The surface this binder covers is a shallow patch on a small protein of the BolA family, the acid stress-induced BolA-like protein IbaG/YrbA from Gammaproteobacteria. Helices supply most of it and loops the rest. It mixes greasy spots, exposed backbone and charges of both signs. Structures and outcomes here are both computed: each verdict on binding comes from judging a predicted interface, and nothing has been measured.

Target, IbaG/YrbA (possibly one domain of it): MSADEVKALLEQALPDTTFEVEGGGAKFSVRAIGDIFAGKRPVQRQQTIYGVLNDKIASGEIHAVTMALFTPDEWSAQEN

The binder is a nanobody, a single antibody domain that reaches its target mainly through three loops, CDR1, CDR2 and CDR3.

Starting nanobody: EVQLVESGGGLVQAGGSLRLSCVASGIDVEESILAWYRQPPGNERDWVATIFRDKTKYADSVKGRFTVSRDNAKNTLYLQMNSLEPEDTATYYCWDIENRIWGQGTLVTVSS

Modelled complex:
């Protein structure tokens, strides 16, 4: 799969969430910013991403996904 | 244990309407990221719609015809399907994105 294809799957399925995806083949890095993560622990946030990509992970088209998952407030705080 | 049970599928003429239900247990539909997917015969599952709290999102192919909603007191997700077309024929699944749980599916057949 390409990074653009992974980004499209994530963007179509999750409301009001911004994605940046890098990588290719079967290994990808995902950064996501969205209110859907508010009140959720890191494992729960990761499960949201895995839930969208489930069929591609099951098929083996995706083997590894590195994640950086923020609320908008958390993202703004990183910018000093 | 998280369970999702779809119902409401059936045979309908083109232009008709159906409402699908997804009864959930083990989760709170109000706080869950839930989606409808559909699998046309012999094809991959396609995303239809997502709901989370007050946010909804729809696939372009169903916008203006399908509406997702929920009843928090009954812990139930709904898909109202209007102006049905033969290409809407599929098994419809409710999906809990975080827990990665599918329901058993409910078959919708739209005849011309």
């Amino acid at each position: 799969m390409s990074a653009d294809e992974v980004k499209a799957l994530l963007e179509q399925a999750l409301p009001d969430t911004t994605f940046e995806v890098e990588g290719g083949g079967a290994k990808f890095s995902v950064r996501a910013i969205g209110d859907i993560f508010a009140g959720k622990r890191p494992v729960q946030r990761q499960q949201t991403i895995y839930g969208v990509l489930n069929d591609k992970i099951a098929s083996g088209e995706i083997h590894a996904v590195t994640m950086a998952l923020f609320t908008p407030d958390e993202w703004s705080a990183q910018e000093n | 244990e998280v369970q999702l049970v779809e119902s409401g599928g059936g045979l309908v003429q083109a232009g008709g309407s159906l409402r699908l239900s997804c009864v959930a247990s083990g989760i709170d539909v109000e706080e869950s990221i839930l989606a409808w997917y559909r699998q046309p015969p012999g094809n991959e599952r396609d995303w239809v719609a997502t709901i989370f709290r007050d946010k909804t999102k729809y696939a372009d192919s169903v916008k203006g015809r399908f509406t997702v909603s929920r009843d928090n007191a009954k812990n139930t997700l709904y898909l109202q399907m209007n102006s049905l077309e033969p290409e809407d024929t599929a098994t419809y699944y409710c999906w809990d994105i975080e827990n990665r749980i599918w329901g058993q599916g409910t078959l919708v057949t739209v005849s011309s």

Residues are numbered sequentially along each chain as shown, not by an antibody scheme.

In the starting model, CDR2 and the framework lie over one end of the patch. The binder's Lys57 side chain hydrogen-bonds to the backbone of the target's Glu11, and its Thr50 side chain does the same at Ala13. Trp47 rests against Gln12 and Ala13, Lys55 pairs with Asp16, and Phe52 touches Ile36. CDR3 covers the helix that carries the target's Thr48, Tyr50, Gly51 and Asn54, using Trp95, Ile97 and Arg100, while Glu98 forms a salt bridge with Lys40. Framework Arg45 pairs with Asp55. Each step below swaps one or two binder residues in the running best, the leading design at that point.

## Step 1: Phe52 to Trp, with Arg100 to Ile

Phe52 in CDR2 becomes Trp, and Arg100 in CDR3 becomes Ile. The pair comes out ahead of the start in the prediction and is carried forward. Phe52 touched only the target's Ile36; Trp52 also reaches Pro15 and Asp35. Ile100 keeps the neighbors Arg100 had, Tyr50, Gly51 and Asn54, but without a charge. A larger aromatic surface at 52 may help, though the two swaps arrive together and neither can be given the credit here.

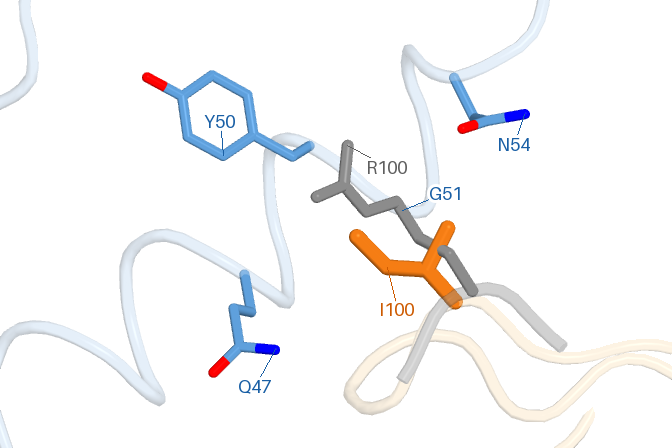
Arg100 to Ile beside the target's Gln47, Tyr50, Gly51 and Asn54, with the old side chain gray, the new one orange and the target's residues blue. Here and below, any dashes link polar atoms that lie close in one sampled model; the text follows the consensus of the predictions, so the two can differ.

## Step 2: Glu98 to Leu

Glu98, in CDR3, becomes Leu. In the prediction this falls far behind, and the running best stays as it was. Glu98 had a salt bridge with the target's Lys40 and a hydrogen bond to Gln44. Leu98 still touches Gln44 but loses Lys40 altogether. The likely cost is an uncharged side chain that puts nothing in place of the lost Lys40 contact.

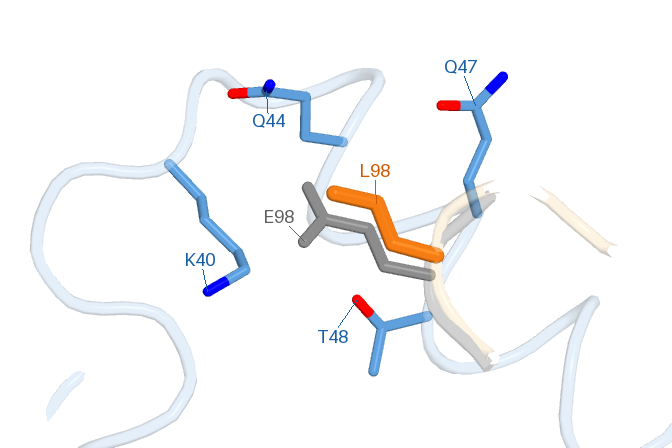
Glu98 to Leu, near the target's Lys40, Gln44, Gln47 and Thr48.

## Step 3: Ile33 to Ser

Ile33 sits in CDR1, at the margin of the interface, and becomes Ser. The variant comes out far behind in the prediction, so it is set aside. Ile33 had a single greasy contact, with the target's Ile36. With Ser33 the model no longer settles on a trustworthy way of docking, so no new contacts can be read. A small polar side chain is probably a poor partner for Ile36, but one modest contact does not fully explain so large a drop.

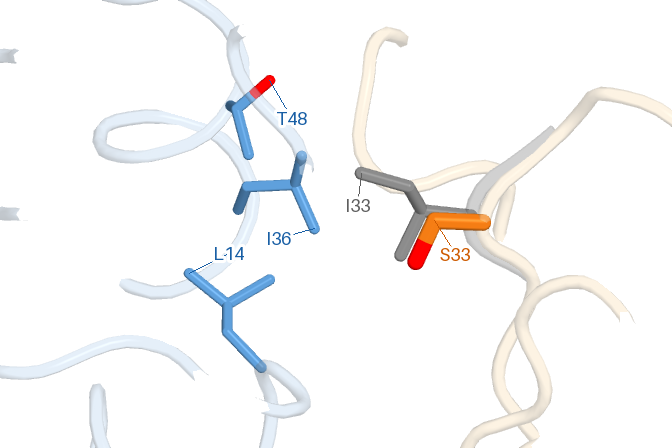
Ile33 to Ser, with the variant laid onto the earlier pose near the target's Leu14, Ile36 and Thr48.

## Step 4: Trp52 to Asn

Trp52, which arrived in the first step, becomes Asn. Far behind is where this one comes out in the prediction, and Trp52 is kept. It had been lying against the target's Pro15, Asp35 and Ile36. The Asn52 variant yields no reliable docked arrangement. Asn is much smaller and more polar, and presumably cannot replace the broad aromatic surface that covered those three residues.

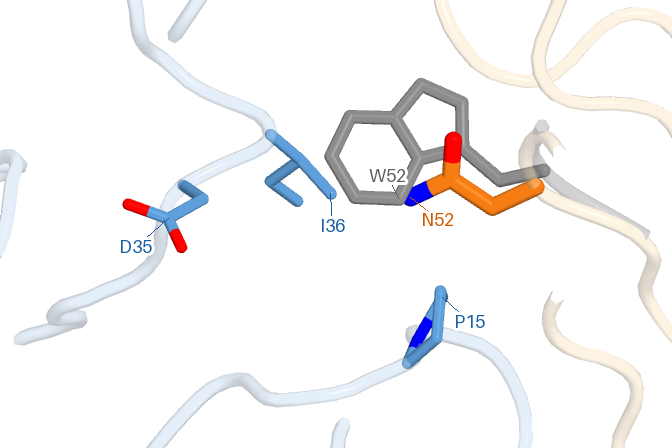
Trp52 to Asn, with the variant laid onto the earlier pose near the target's Pro15, Asp35 and Ile36.

## Step 5: Ile97 to His

Ile97, in CDR3, becomes His. The prediction puts the variant far behind, and the running best is unchanged. Ile97 nestles among the target's Leu14, Thr48 and Gly51. Once His97 takes its place, the model loses confidence in how the two proteins meet. The probable reason is polarity: His is a less comfortable neighbor for Leu14 than a purely greasy side chain.

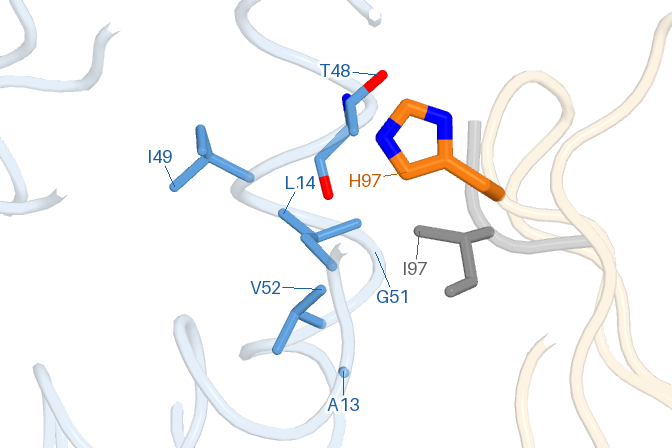
Ile97 to His, with the variant laid onto the earlier pose near the target's Ala13, Leu14, Thr48, Ile49, Gly51 and Val52.

## Step 6: Trp95 to Tyr

Trp95, at the start of CDR3, becomes Tyr. This comes out far ahead in the prediction and becomes the running best. Trp95 touched only the target's Asn54. Tyr95 instead lies against Gly51, and its side chain hydrogen-bonds to the Gly51 backbone. Nearby, the backbone of Glu98 gains a hydrogen bond to Gln47, while Ile33 loses its contact with Ile36. Tyr probably suits this spot because it is aromatic yet carries a polar group that can use exposed backbone.

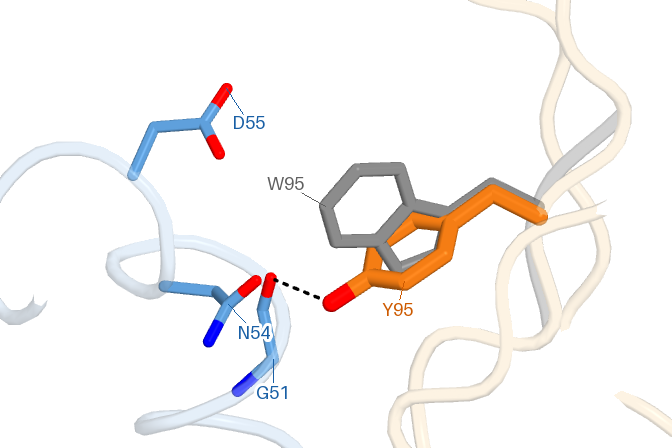
Trp95 to Tyr, near the target's Gly51, Asn54 and Asp55.

## Step 7: Glu98 to Met

Position 98 is visited again, this time with Glu98 becoming Met. The variant comes out ahead in the prediction and is carried forward. Glu98's salt bridge with the target's Lys40 and its side-chain bond to Gln44 both go. Met98 still touches Lys40 and Gln44, however, and the backbone bond to Gln47 survives. Leu98 lost both the charge and the Lys40 contact, so the long, flexible Met may succeed by keeping that contact. The comparison is not a clean one, since Leu was tried while Trp95 was still in place.

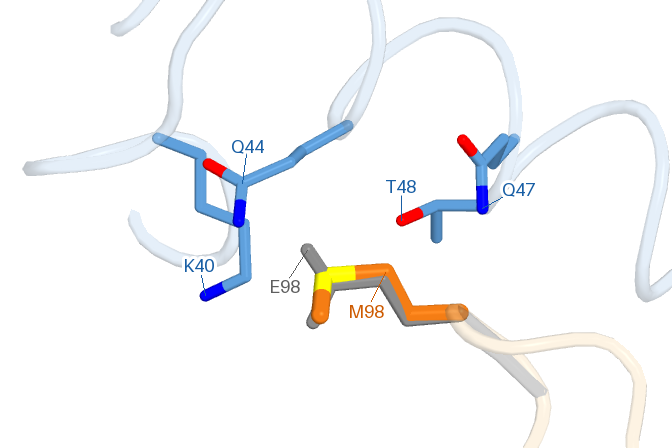
Glu98 to Met, near the target's Lys40, Gln44, Gln47 and Thr48.

## Step 8: Ile33 to Ala

Ile33 in CDR1 becomes Ala, a smaller residue that is still nonpolar. The swap comes out far behind in the prediction and is not kept. In the running best, Ile33 only grazes the target's Leu14, Ile36, Lys40 and Thr48. Ala33 nevertheless leaves the model without a dependable pose. Lost greasy bulk is a plausible factor, but such light contacts do not account for the size of the fall.

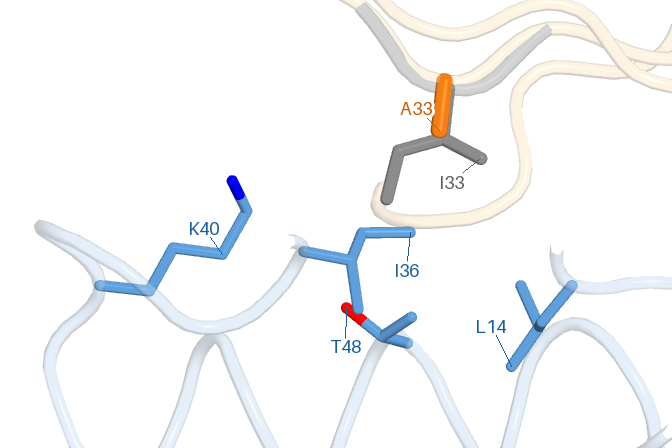
Ile33 to Ala, near the target's Leu14, Ile36, Lys40 and Thr48.

## Step 9: Ile100 to Leu

Ile100, in CDR3, becomes Leu, a side chain of equal size and similar greasiness. It comes out behind in the prediction, plainly though not drastically, and Ile100 remains. Leu100 keeps the target's Tyr50 and Gly51 and even adds Gln47. The losses lie nearby: the backbone of Met98 gives up its hydrogen bond to Gln47, and framework Trp102 gives up its own to Asn54. Those lost bonds may outweigh the added contact.

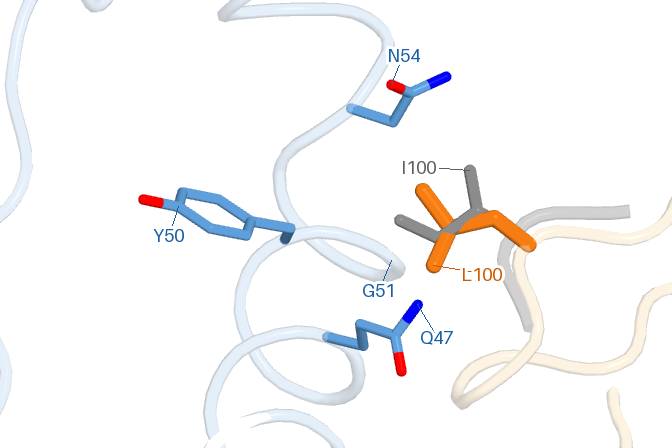
Ile100 to Leu, near the target's Gln47, Tyr50, Gly51 and Asn54.

## Step 10: Ile100 to His

The same residue, Ile100, now becomes His. In the prediction the result is far behind, and the running best stands. His100 gains a side-chain hydrogen bond to the backbone of the target's Gly51 and touches Asn54, but it leaves Tyr50. The whole binder also shifts. Lys55 picks up a salt bridge with Asp35, while framework Glu44 and Arg45 lose theirs with Lys56 and Asp55. The new polar bond apparently does not repay the loss of those two charge pairs.

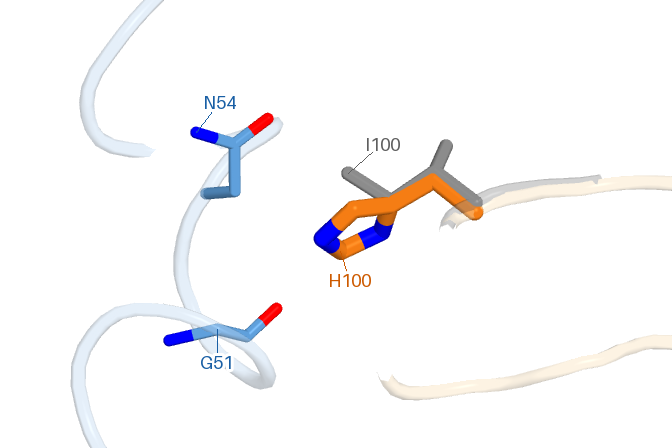
Ile100 to His, with the old binder laid onto the new pose near the target's Gly51 and Asn54.

## Step 11: Tyr95 to Ser, with Ile97 to Phe

Two CDR3 residues change together: Tyr95 becomes Ser and Ile97 becomes Phe. The double variant comes out far behind in the prediction and is dropped. Tyr95 had its contact and hydrogen bond at the target's Gly51; Ile97 touched Leu14, Thr48 and Gly51. No believable pose emerges for the pair. Ser is probably too small to do what Tyr did, but this step cannot divide the blame between the two swaps.

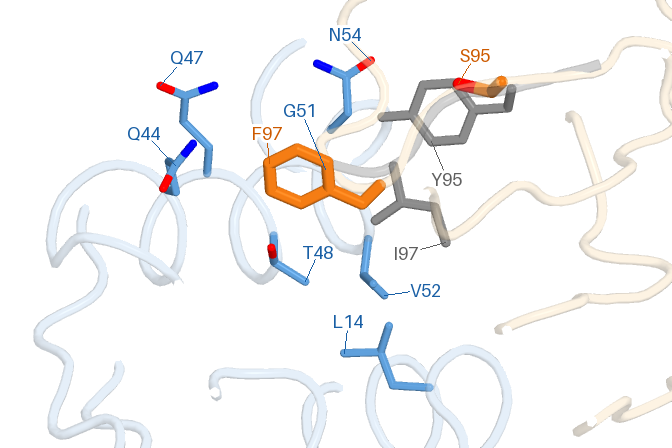
Tyr95 to Ser and Ile97 to Phe, with the variant laid onto the earlier pose near the target's Leu14, Gln44, Gln47, Thr48, Gly51, Val52 and Asn54.

## Step 12: Trp52 to Met, with Ile100 to Ser

Trp52 in CDR2 becomes Met while Ile100 in CDR3 becomes Ser. Together they come out far behind in the prediction, and neither is kept. Met52 holds on to the target's Pro15 and Ile36 but gives up Asp35. Ser100 makes only glancing contact with Gly51 and Asn54 and loses Tyr50. Hydrogen bonds from Lys57 to the Gln12 backbone and from the Met98 backbone to Gln47 vanish as well. Both new side chains are smaller, which likely thins the interface, but their shares cannot be separated.

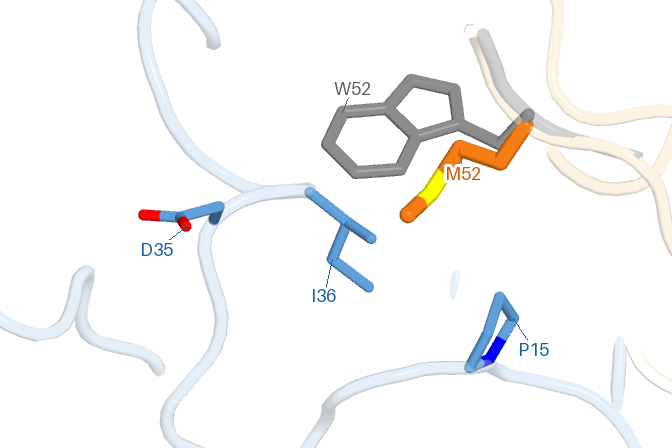
Trp52 to Met, near the target's Pro15, Asp35 and Ile36.

## Step 13: Ile97 to Thr

Ile97 becomes Thr, which is similar in shape but shorter and partly polar. It comes out far behind in the prediction, so Ile97 stays. Thr97 still meets the target's Thr48 and Gly51 but no longer touches Leu14, and Lys57 loses its bond to the Gln12 backbone. The missing greasy contact with Leu14 is the likeliest reason.

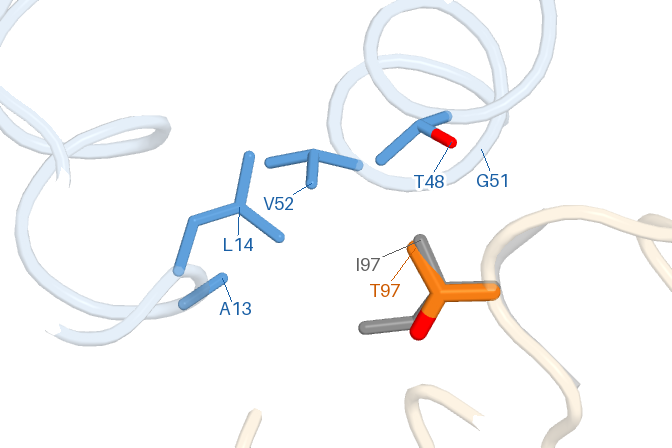
Ile97 to Thr, near the target's Ala13, Leu14, Thr48, Gly51 and Val52.

## Step 14: Lys57 to Arg, with Ile97 to Gly

In CDR2, Lys57 becomes Arg; in CDR3, Ile97 becomes Gly. The prediction again places the variant far behind, and both original residues return. Lys57 had hydrogen-bonded to the backbone of the target's Glu11 and Gln12 and rested on Pro15. With both swaps in place, no docking can be trusted. Gly removes the whole side chain that met Leu14, Thr48 and Gly51, which probably hurts, but what Arg57 contributes remains unknown.

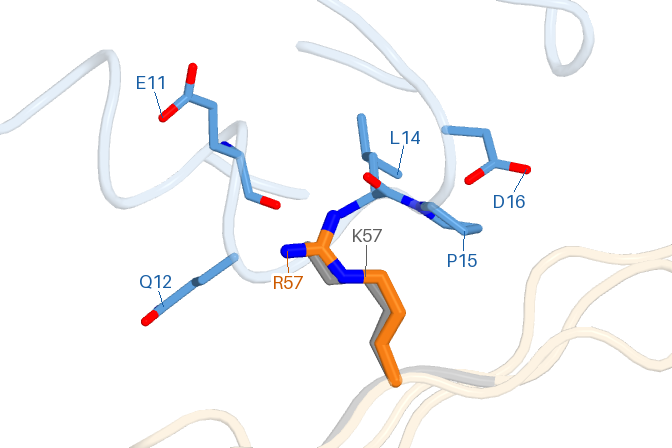
Lys57 to Arg, with the variant laid onto the earlier pose near the target's Glu11, Gln12, Leu14, Pro15 and Asp16.

## Step 15: Ile97 to Phe

Phe returns at position 97, now alone, with Tyr95 intact. It comes out far behind in the prediction, and the running best is unaltered. Phe97 keeps the target's Leu14 and Gly51 and adds Ala13 and Val52, but it leaves Thr48, and Trp102 loses its hydrogen bond to Asn54. The ring may simply be too large for this spot. Phe97 is therefore costly by itself, which leaves the effect of Ser95 in the earlier pair unsettled.

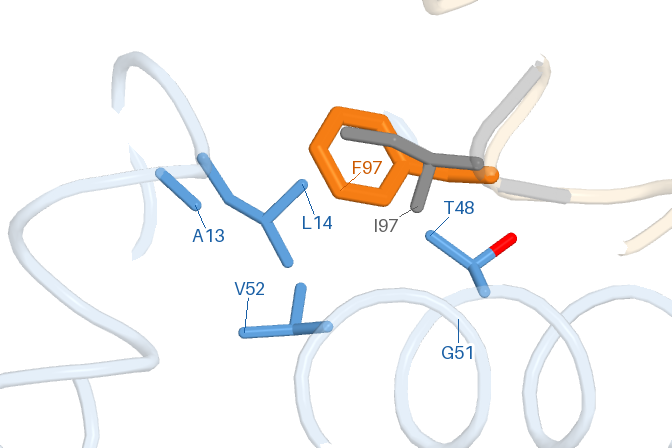
Ile97 to Phe, near the target's Ala13, Leu14, Thr48, Gly51 and Val52.

## Step 16: Ile33 to Lys

Ile33 in CDR1 becomes Lys, long and positively charged. This too comes out far behind in the prediction and is discarded. Ile33's light contacts are with the target's Leu14, Ile36, Lys40 and Thr48, and the Lys33 variant gives no pose worth reading. A positive charge near Lys40, beside greasy neighbors, is likely unwelcome.

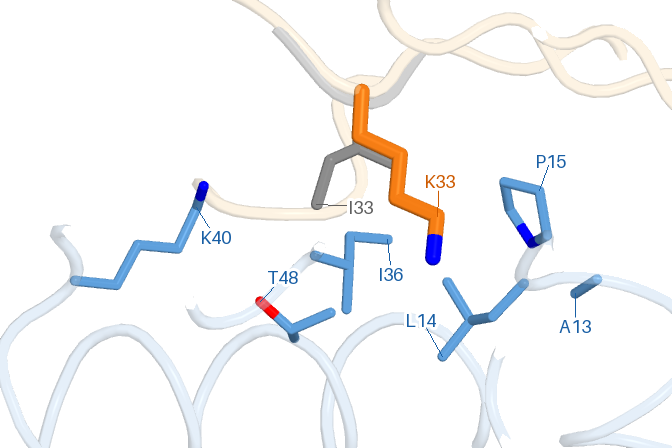
Ile33 to Lys, with the variant laid onto the earlier pose near the target's Ala13, Leu14, Pro15, Ile36, Lys40 and Thr48.

## Step 17: Trp52 to Phe

Trp52 goes back to Phe, the residue the start carried. The variant comes out behind in the prediction, by a plain rather than a large margin, and Trp52 stays. Phe52 touches only the target's Ile36, losing Pro15 and Asp35. The smaller ring probably covers too little. This isolates the benefit of Trp52 in the current design, but not the share that Ile100 had in the first step.

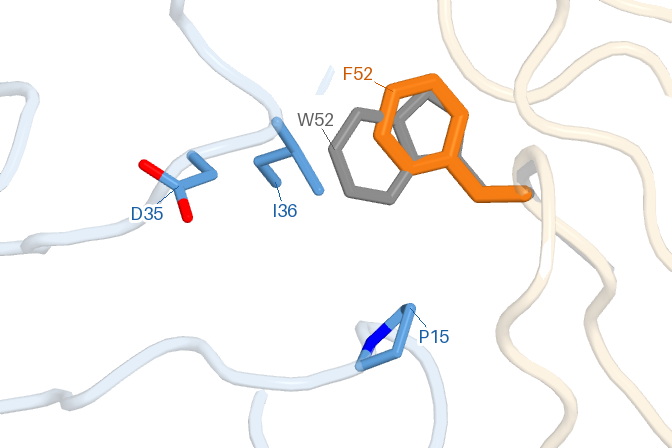
Trp52 to Phe, near the target's Pro15, Asp35 and Ile36.

## The design that remains

The overall best is the design reached at step 7, which comes out far ahead of the start in the prediction. It carries Trp52, Tyr95, Met98 and Ile100.

Final nanobody: EVQLVESGGGLVQAGGSLRLSCVASGIDVEESILAWYRQPPGNERDWVATIWRDKTKYADSVKGRFTVSRDNAKNTLYLQMNSLEPEDTATYYCYDIMNIIWGQGTLVTVSS

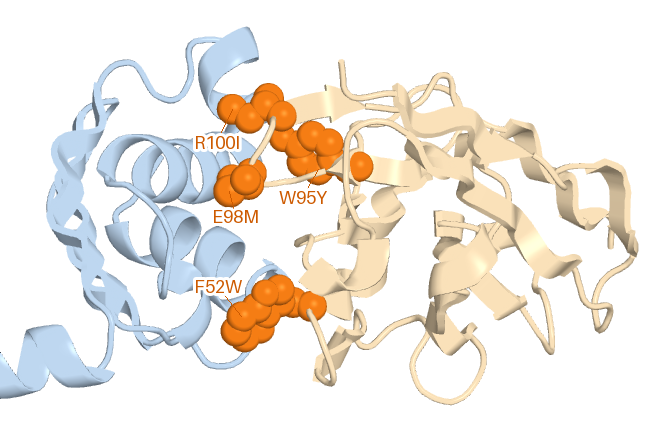
The whole final complex, with the target pale blue, the binder pale orange and the side chains that differ from the start shown as orange spheres.

## What this target wants from a binder

The predictions favor a broad aromatic side chain at binder position 52, over the target's Pro15, Asp35 and Ile36. Trp leads there; Phe trails and Asn fails badly, while Met was tried only alongside another swap. At 95 they favor Tyr, which combines a ring with a hydrogen bond to the Gly51 backbone. Ser there remains unjudged on its own.

Position 97 calls for a mid-sized greasy residue against Leu14, Thr48 and Gly51. Ile is preferred to polar His, shorter Thr and bulkier Phe, and Gly fared badly in a pair. At 100, Ile is favored over Leu and strongly over His; Ser has only paired evidence against it. At 98, a long, flexible Met that keeps touching Lys40 and Gln44 is expected to serve better than Glu, whereas Leu, tested in an earlier background, did poorly. Position 33 is best left as Ile: Ser, Ala and Lys all fall far behind, for reasons its light contacts only partly explain.

Around these, Lys55 pairs with Asp16, Arg45 with Asp55 and Glu44 with Lys56, while the side chains of Thr50 and Lys57 bond to the backbone of the Glu11 to Ala13 stretch. These anchors are sensible to preserve, though none was tested alone. The things to avoid are small or polar replacements at the greasy contacts, extra bulk at 97, and swaps that shift the binder away from its charge pairs.